The target was a barstar family protein from the Terrabacteria group.

Target sequence: MEIKIRYSDVQDRKSFMIWVKKGFGWDVNNLDALADCLSEGEMEYYFYLEQADLAKMSIGSFSYCFLKMLVFLVSEEQRFHLELI

Starting binder sequence: MRRRRRLDEDDNDALAALIKLLILFKQKNEEEMRRYAREFLGLDEEDIEKMAEVMREFIEERKERGGFSFEDAKRLLREIAEALQ

Backbone model:
Amino acid sequence: MEIKIRYSDVQDRKSFMIWVKKGFGWDVNNLDALADCLSEGEMEYYFYLEQADLAKMSIGSFSYCFLKMLVFLVSEEQRFHLELI
Amino acid sequence: MRRRRRLDEDDNDALAALIKLLILFKQKNEEEMRRYAREFLGLDEEDIEKMAEVMREFIEERKERGGFSFEDAKRLLREIAEALQ
Repeated sequence: MEIKIRYSDVQDRKSFMIWVKKGFGWDVNNLDALADCLSEGEMEYYFYLEQADLAKMSIGSFSYCFLKMLVFLVSEEQRFHLELI
Repeated sequence: MRRRRRLDEDDNDALAALIKLLILFKQKNEEEMRRYAREFLGLDEEDIEKMAEVMREFIEERKERGGFSFEDAKRLLREIAEALQ
């Protein structure tokens, strides 16, 4: 499953919840809950993140915490992939 | 007591910080890159210059691709850690 993430999708908690519901159909309200839902299956995920969007993710912001969650997933299981386009 | 954060390719917070620093460096935003390197990795100016040289080589190697994978980021972190020894 290939997923392109834009900064606007994850810029804050409200945007994140809308994006998750729209893209996955899940009702989650935090990053750990999303990570748990992604980890429950055996689906292979390819995440794509533009470098221009990465530039907007200030360290300490919600979007940066989202980046840390992606790094965690990709580090823990080989079925998770991250490309920085 | 360490003067700087240990740079370990299995350290997810270090990987996320490195990805952010690389983006700032590519955007020629060296002031913010240096500030974040001091603040989040605890690097002094000599170490920052060594890191910047490794990043410059990494960017040159990949200038035709324009992007990089998570595995590329892990390799870059290892190369920086070796340069800072």

All the structures and binding effects that follow were predicted by computation, and none was measured.

## Round 1: F70Y

We begin with F70Y in the binder, which likely made it a better binder than the starting design. In helix 4, the phenylalanine had rested against the target's V71, V74 and S75 and shared a backbone hydrogen bond with L82. Tyrosine kept all but the V71 contact, while the binder's K20 reached target Y64. The added hydroxyl showed no hydrogen bond, so the gain had no obvious source. This became the baseline.

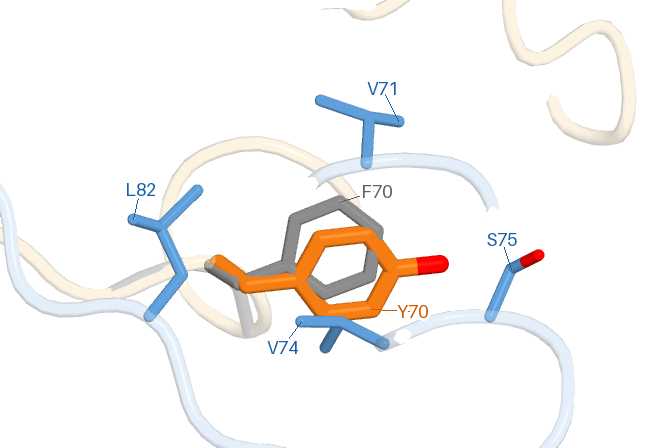
F70Y beside target V71, V74, S75 and L82, with the old side chain gray, the new one orange and target residues blue. Each close-up shows one of several predicted models, with close polar atoms joined by dashes; only those that persist from model to model count as bonds in the text.

## Round 2: K26H and S69H

It seemed from the prediction that K26H with S69H left affinity far lower. The binder's K26, in helix 1, had hydrogen-bonded to target Q51, and its loop residue S69 had grazed target L82 and E83. With both histidines present, the binder could not be placed reliably, so there were no new contacts to interpret. The baseline stayed.

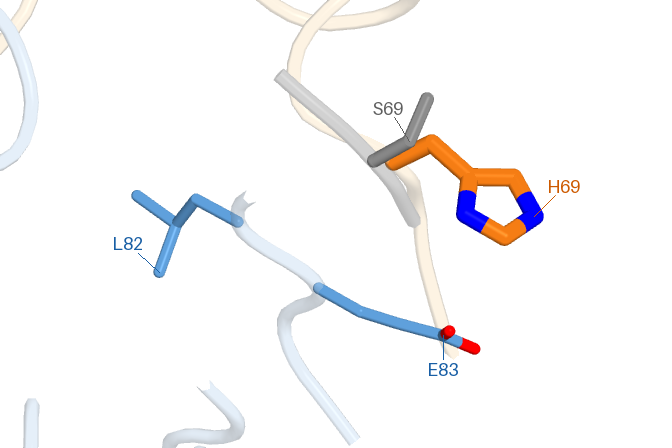
S69H with target L82 and E83.

## Round 3: D13A, S69A and Y70F

Binding was evaluated for D13A, S69A and Y70F, which together hurt predicted binding badly. Again, no trustworthy complex emerged. Alanine could not supply the salt bridge that binder D13 had made with target K68 in the starting design, and Y70F undid round 1, but the blame could not be divided among the three. None was kept.

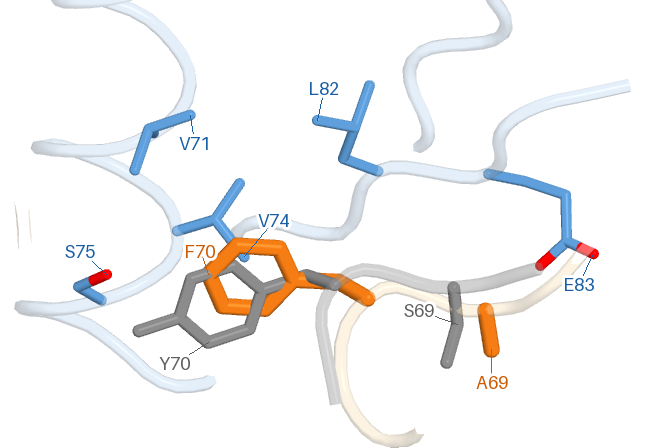
Y70F and S69A near target V71, V74, S75, L82 and E83.

## Round 4: E9P and I19L

For E9P with I19L, the computation gave tighter binding. Binder position 9, in a loop, stayed clear of the target either way. In helix 1, I19 had leaned on target L54 and L84, whereas leucine brushed those two along with L67 and V71. Proline may have stiffened the loop, or leucine may have suited that hydrophobic patch, but the contacts settled nothing. Both entered the baseline.

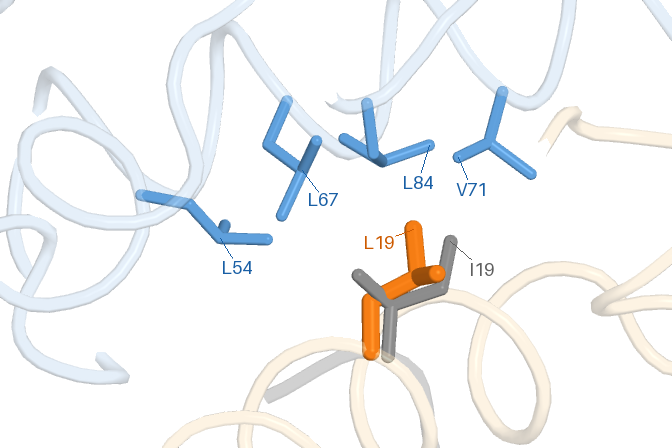
I19L among target L54, L67, V71 and L84.

## Round 5: I23V

The I23V variant, built from that baseline, was predicted to bind neither more strongly nor more weakly. Valine, one carbon smaller, met the same target residues from helix 1: Q51, L54 and A55. The binder's F68 gained contact with Q51, while its A16 and K20 lost some contacts. Apparently either hydrophobic side chain could serve here. The baseline kept isoleucine.

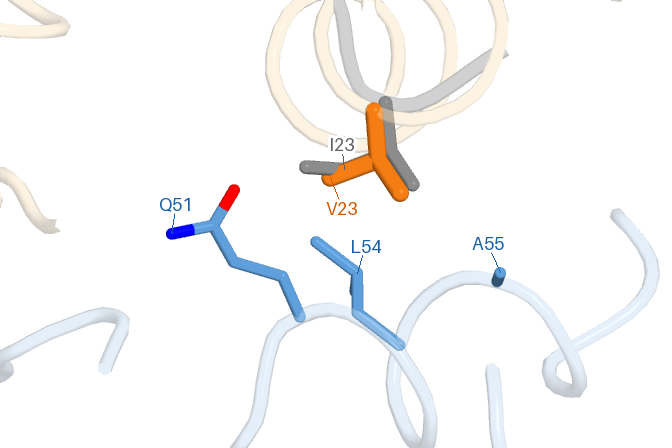
I23V against target Q51, L54 and A55.

## Round 6: K20P, K26S and F40Y

In the variant with K20P, K26S and F40Y, the modelled interaction was greatly weakened. Look at what binder K20 had been doing: hydrogen-bonding to the backbone of target L54, A55 and M57, and lying against M57, I59 and Y64. Proline touched only L67, and it also tends to disrupt helices. Serine at 26 lost the hydrogen bond to target Q51, while tyrosine at 40 preserved the contact with target I59. The lysines were the natural suspects, though neither was isolated, and the baseline stood.

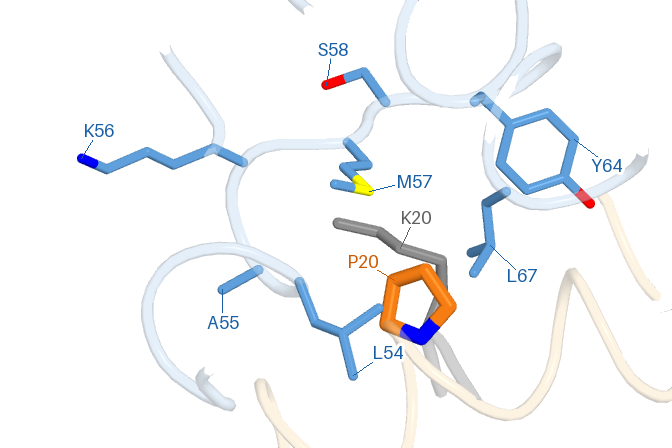
K20P with target L54 through S58, Y64 and L67.

## Round 7: I23N

I23N likely made a far poorer binder than the baseline. Asparagine still met target L54 and A55, and even added a hydrogen bond to the backbone of Q51, but the binder's A16 and K20 lost contact with target Y64 and M57, respectively. Since valine had been tolerated, polarity was the probable trouble: one hydrogen bond may not repay the cost of burying an amide. It was dropped.

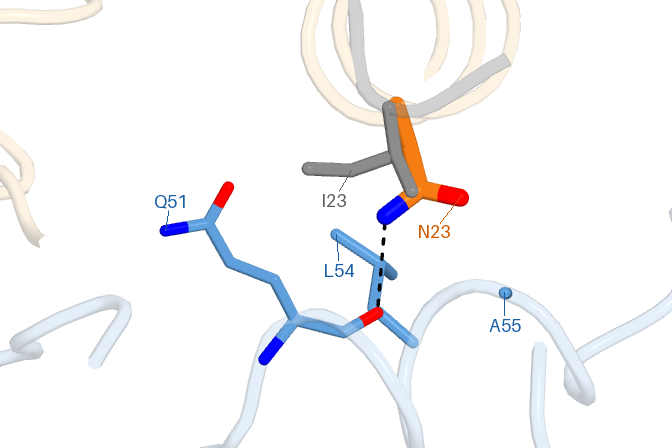
I23N beside target Q51, L54 and A55.

## Round 8: N12Q

N12Q appeared to leave predicted affinity lower. In helix 1, asparagine had sat against target V71 and hydrogen-bonded to S75. The longer glutamine kept that bond, added one to E76, and traded V71 for contact with F72 and S75. Binder D13 also formed its salt bridge with target K68. Perhaps the shorter side chain's fit against V71 mattered more than these polar gains. The baseline retained N12.

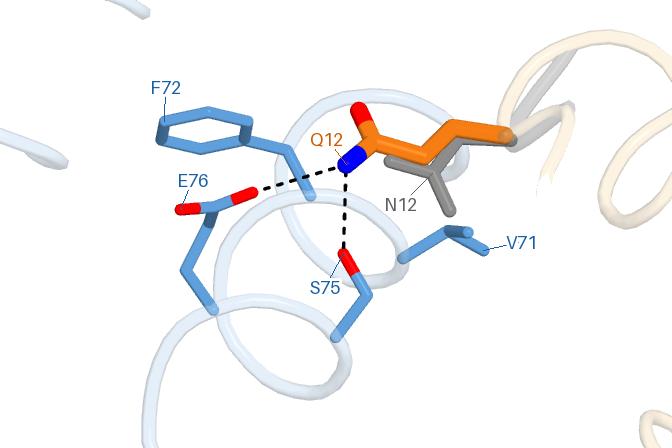
N12Q near target V71, F72, S75 and E76.

## Round 9: G66S and G67W

Next came G66S with G67W, which neither helped nor hurt computed binding. In this binder loop, serine kept glycine's backbone hydrogen bond to target Q51, as one might expect of a bond that needs no side chain. Position 67 went from skimming target Q51 and L84 to laying a tryptophan on I85. The extra bulk brought no net benefit, and the glycines stayed.

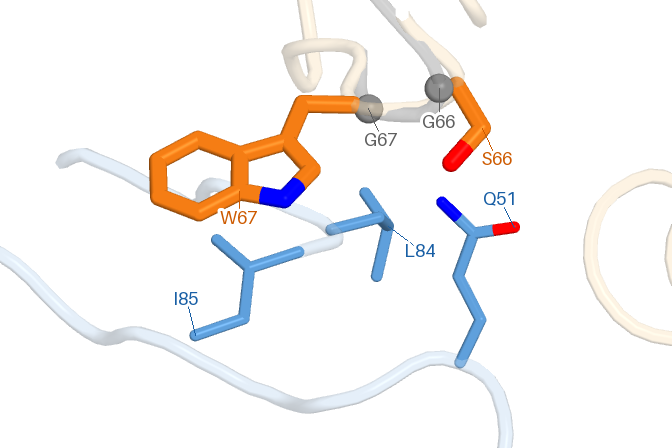
G67W and G66S with target Q51, L84 and I85.

## Round 10: L19V

The computed result for L19V was much weaker binding. Valine sat against target L54 and L84, in place of leucine's light, broader contacts. The binder's D13 gained the salt bridge to target K68, but A16 and K20 both lost target Y64, and K20 also lost M57. A side chain one carbon smaller may have forced helix 1 to settle differently. Leucine remained.

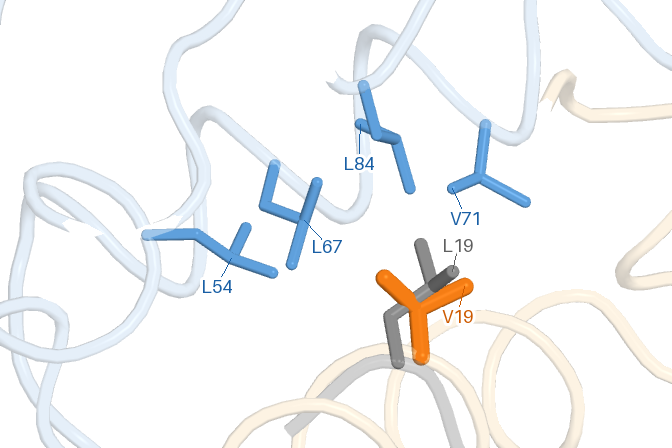
L19V among target L54, L67, V71 and L84.

## Round 11: K20A, F40Y and F68H

Built from the baseline, the K20A, F40Y and F68H variant was predicted to be much the weaker binder. Alanine at 20 lost all of lysine's hydrogen bonds and only grazed target L54 and Y64. Histidine at 68 kept the backbone pairing with target L84 but lost phenylalanine's packing against it, while Y40 still met target I59. Either loss could have mattered, and the set was discarded.

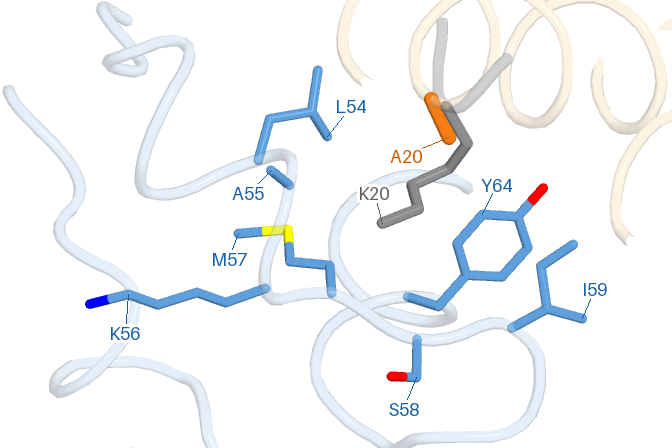
K20A with target L54 through I59 and Y64.

## Round 12: I23V, Y36N and E64D

With I23V, Y36N and E64D, the modelled interaction was strengthened. Binder V23 kept the contacts with target Q51, L54 and A55, and N36, in helix 2, met target I59 as tyrosine had. Position 64, in helix 3, remained off the interface. The binder's L19 and F68 gained packing against target L84 and Q51, respectively, while its K20 lost some contacts. Recall that I23V alone had been neutral, so the gain presumably involved the other substitutions, though the contacts did not show how. All three joined the baseline.

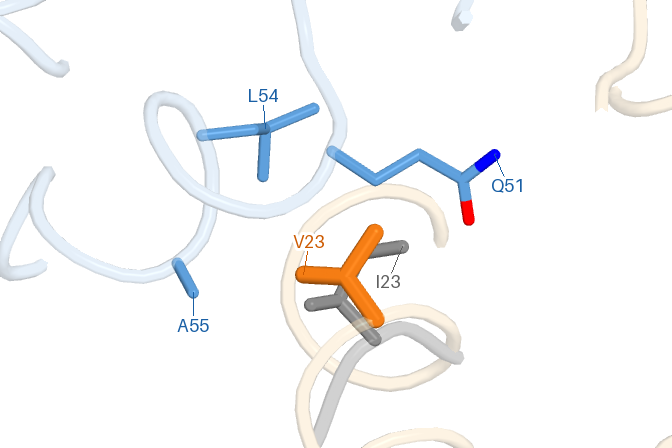
I23V facing target Q51, L54 and A55.

## Round 13: R3S and S69T

R3S with S69T gave a binder likely on par with the baseline. Binder position 3 made no lasting contact before or after. Threonine at 69 settled against target E83, which serine had only brushed, suggesting room for an extra methyl group but little reward. Neither was adopted.

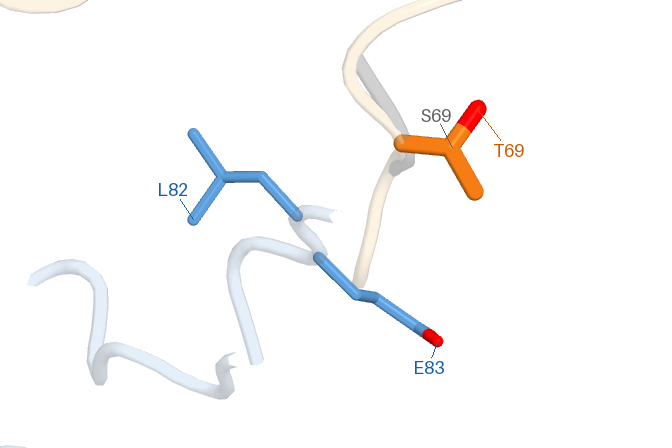
S69T beside target L82 and E83.

## Round 14: D13E and A16L

Together, D13E and A16L seemed to leave predicted affinity lower. Binder D13 had just reached target Y64 and K68, whereas glutamate formed a salt bridge with K68. Leucine at 16 added target L67 to alanine's contacts with Y64 and K68. However, binder L15 lost target V71. The larger side chains may have nudged helix 1 out of place, and the baseline held.

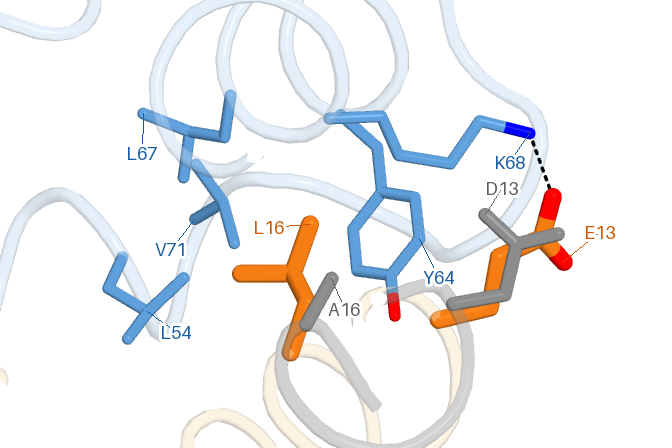
A16L and D13E near target L54, Y64, L67, K68 and V71.

## Round 15: M1S

When M1S was evaluated, it neither helped nor hurt predicted binding. At the binder's N-terminus, neither methionine nor serine engaged the target, so little change was to be expected. Methionine stayed.

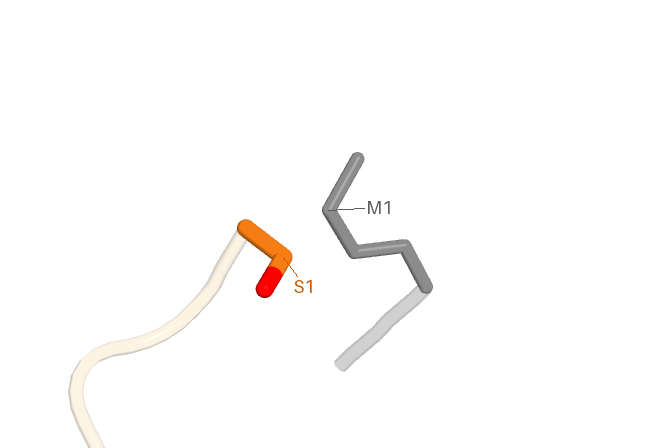
M1S, with the old binder laid onto the new pose and no target residue close enough to draw.

## Round 16: K20I, K26A and S69T

For K20I, K26A and S69T, computed binding was far weaker. Isoleucine at 20 nestled against target L54, M57, I59, Y64 and L67, but could not make lysine's hydrogen bonds to the target backbone. Target Q51 lost its hydrogen bonds to binder positions 26 and 66, while T69 only skimmed target L82 and E83. Since S69T had been tolerated in round 13, losing one or both lysines probably did the damage. The baseline was unchanged.

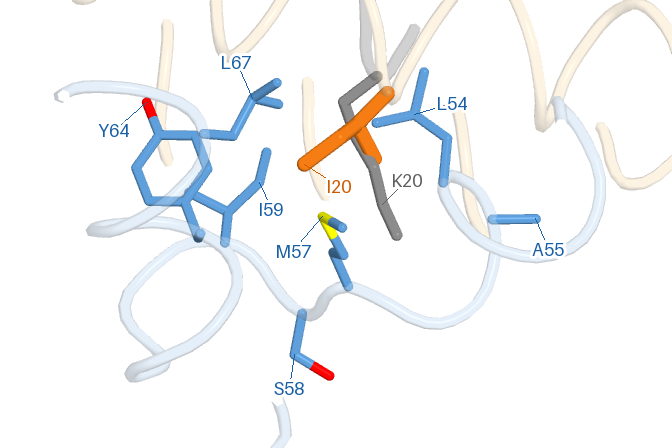
K20I with target L54, A55, M57, S58, I59, Y64 and L67.

## Round 17: L19I

The L19I variant was predicted to be neither stronger nor weaker than the baseline. Isoleucine kept leucine's contact with target L84 and added L54. Because it branches near the backbone just as valine does, round 10 looked more like a problem of size than of branching. The result also cautioned against crediting leucine for round 4. The baseline kept L19.

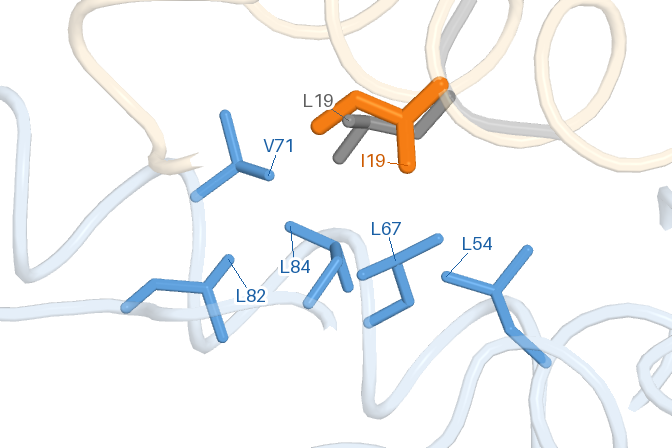
L19I among target L54, L67, V71, L82 and L84.

## Round 18: V23S and Y70K

In the V23S and Y70K variant, the modelled interaction was severely weakened. Serine kept valine's neighbors and hydrogen-bonded to the backbone of target A55. Lysine at 70 retained target V74 and the backbone pairing with L82, but lost S75. The hydrogen bonds from binder K26 and G66 to target Q51 also disappeared. A polar residue at 23 echoed round 7, although losing the aromatic ring could equally have contributed. Neither was kept.

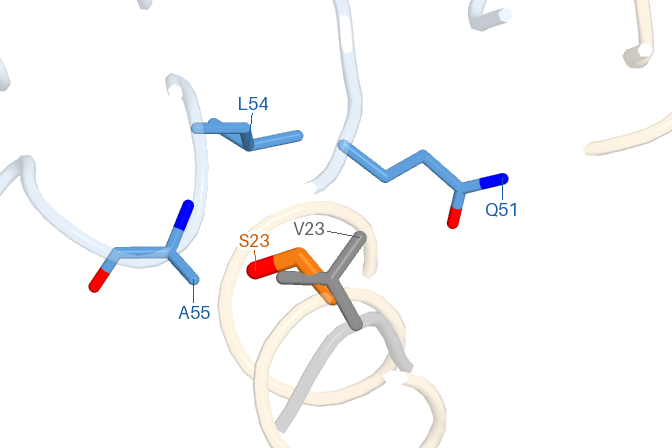
V23S against target Q51, L54 and A55.

## What the predictions favored

The best design was the baseline from round 12, carrying E9P, I19L, I23V, Y36N, E64D and F70Y, and it was predicted to bind far better than the starting design.

Final binder sequence: MRRRRRLDPDDNDALAALLKLLVLFKQKNEEEMRRNAREFLGLDEEDIEKMAEVMREFIEERKDRGGFSYEDAKRLLREIAEALQ

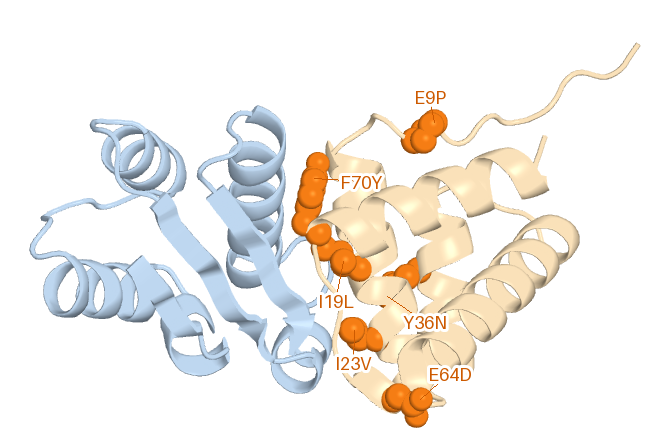
The final complex, with the target pale blue, the binder pale orange and side chains that differ from the start shown as orange spheres.

So what did this target want? Along the binder's helix 1, the predictions favored leucine or isoleucine at 19, facing target L84 and L54, and valine or isoleucine at 23, against Q51, L54 and A55. They preferred asparagine to glutamine at 12, beside target V71 and S75. They also supported a small residue at 16 and lysines at 20 and 26, bonding to the target backbone and Q51, although these were only changed in combination.

Beyond that helix, the favored design covered target I59 with N36 and F40, and used G66, F68 and Y70 to make backbone hydrogen bonds to target Q51, L84 and L82. Aromatic rings appeared to suit 68 and 70, with tyrosine preferred at 70.

The predictions argued against shrinking position 19 to valine, making 23 polar, enlarging 13 and 16 together, or giving up the two lysines. An added hydrogen bond or salt bridge was no guarantee of better predicted binding when the packing around it suffered.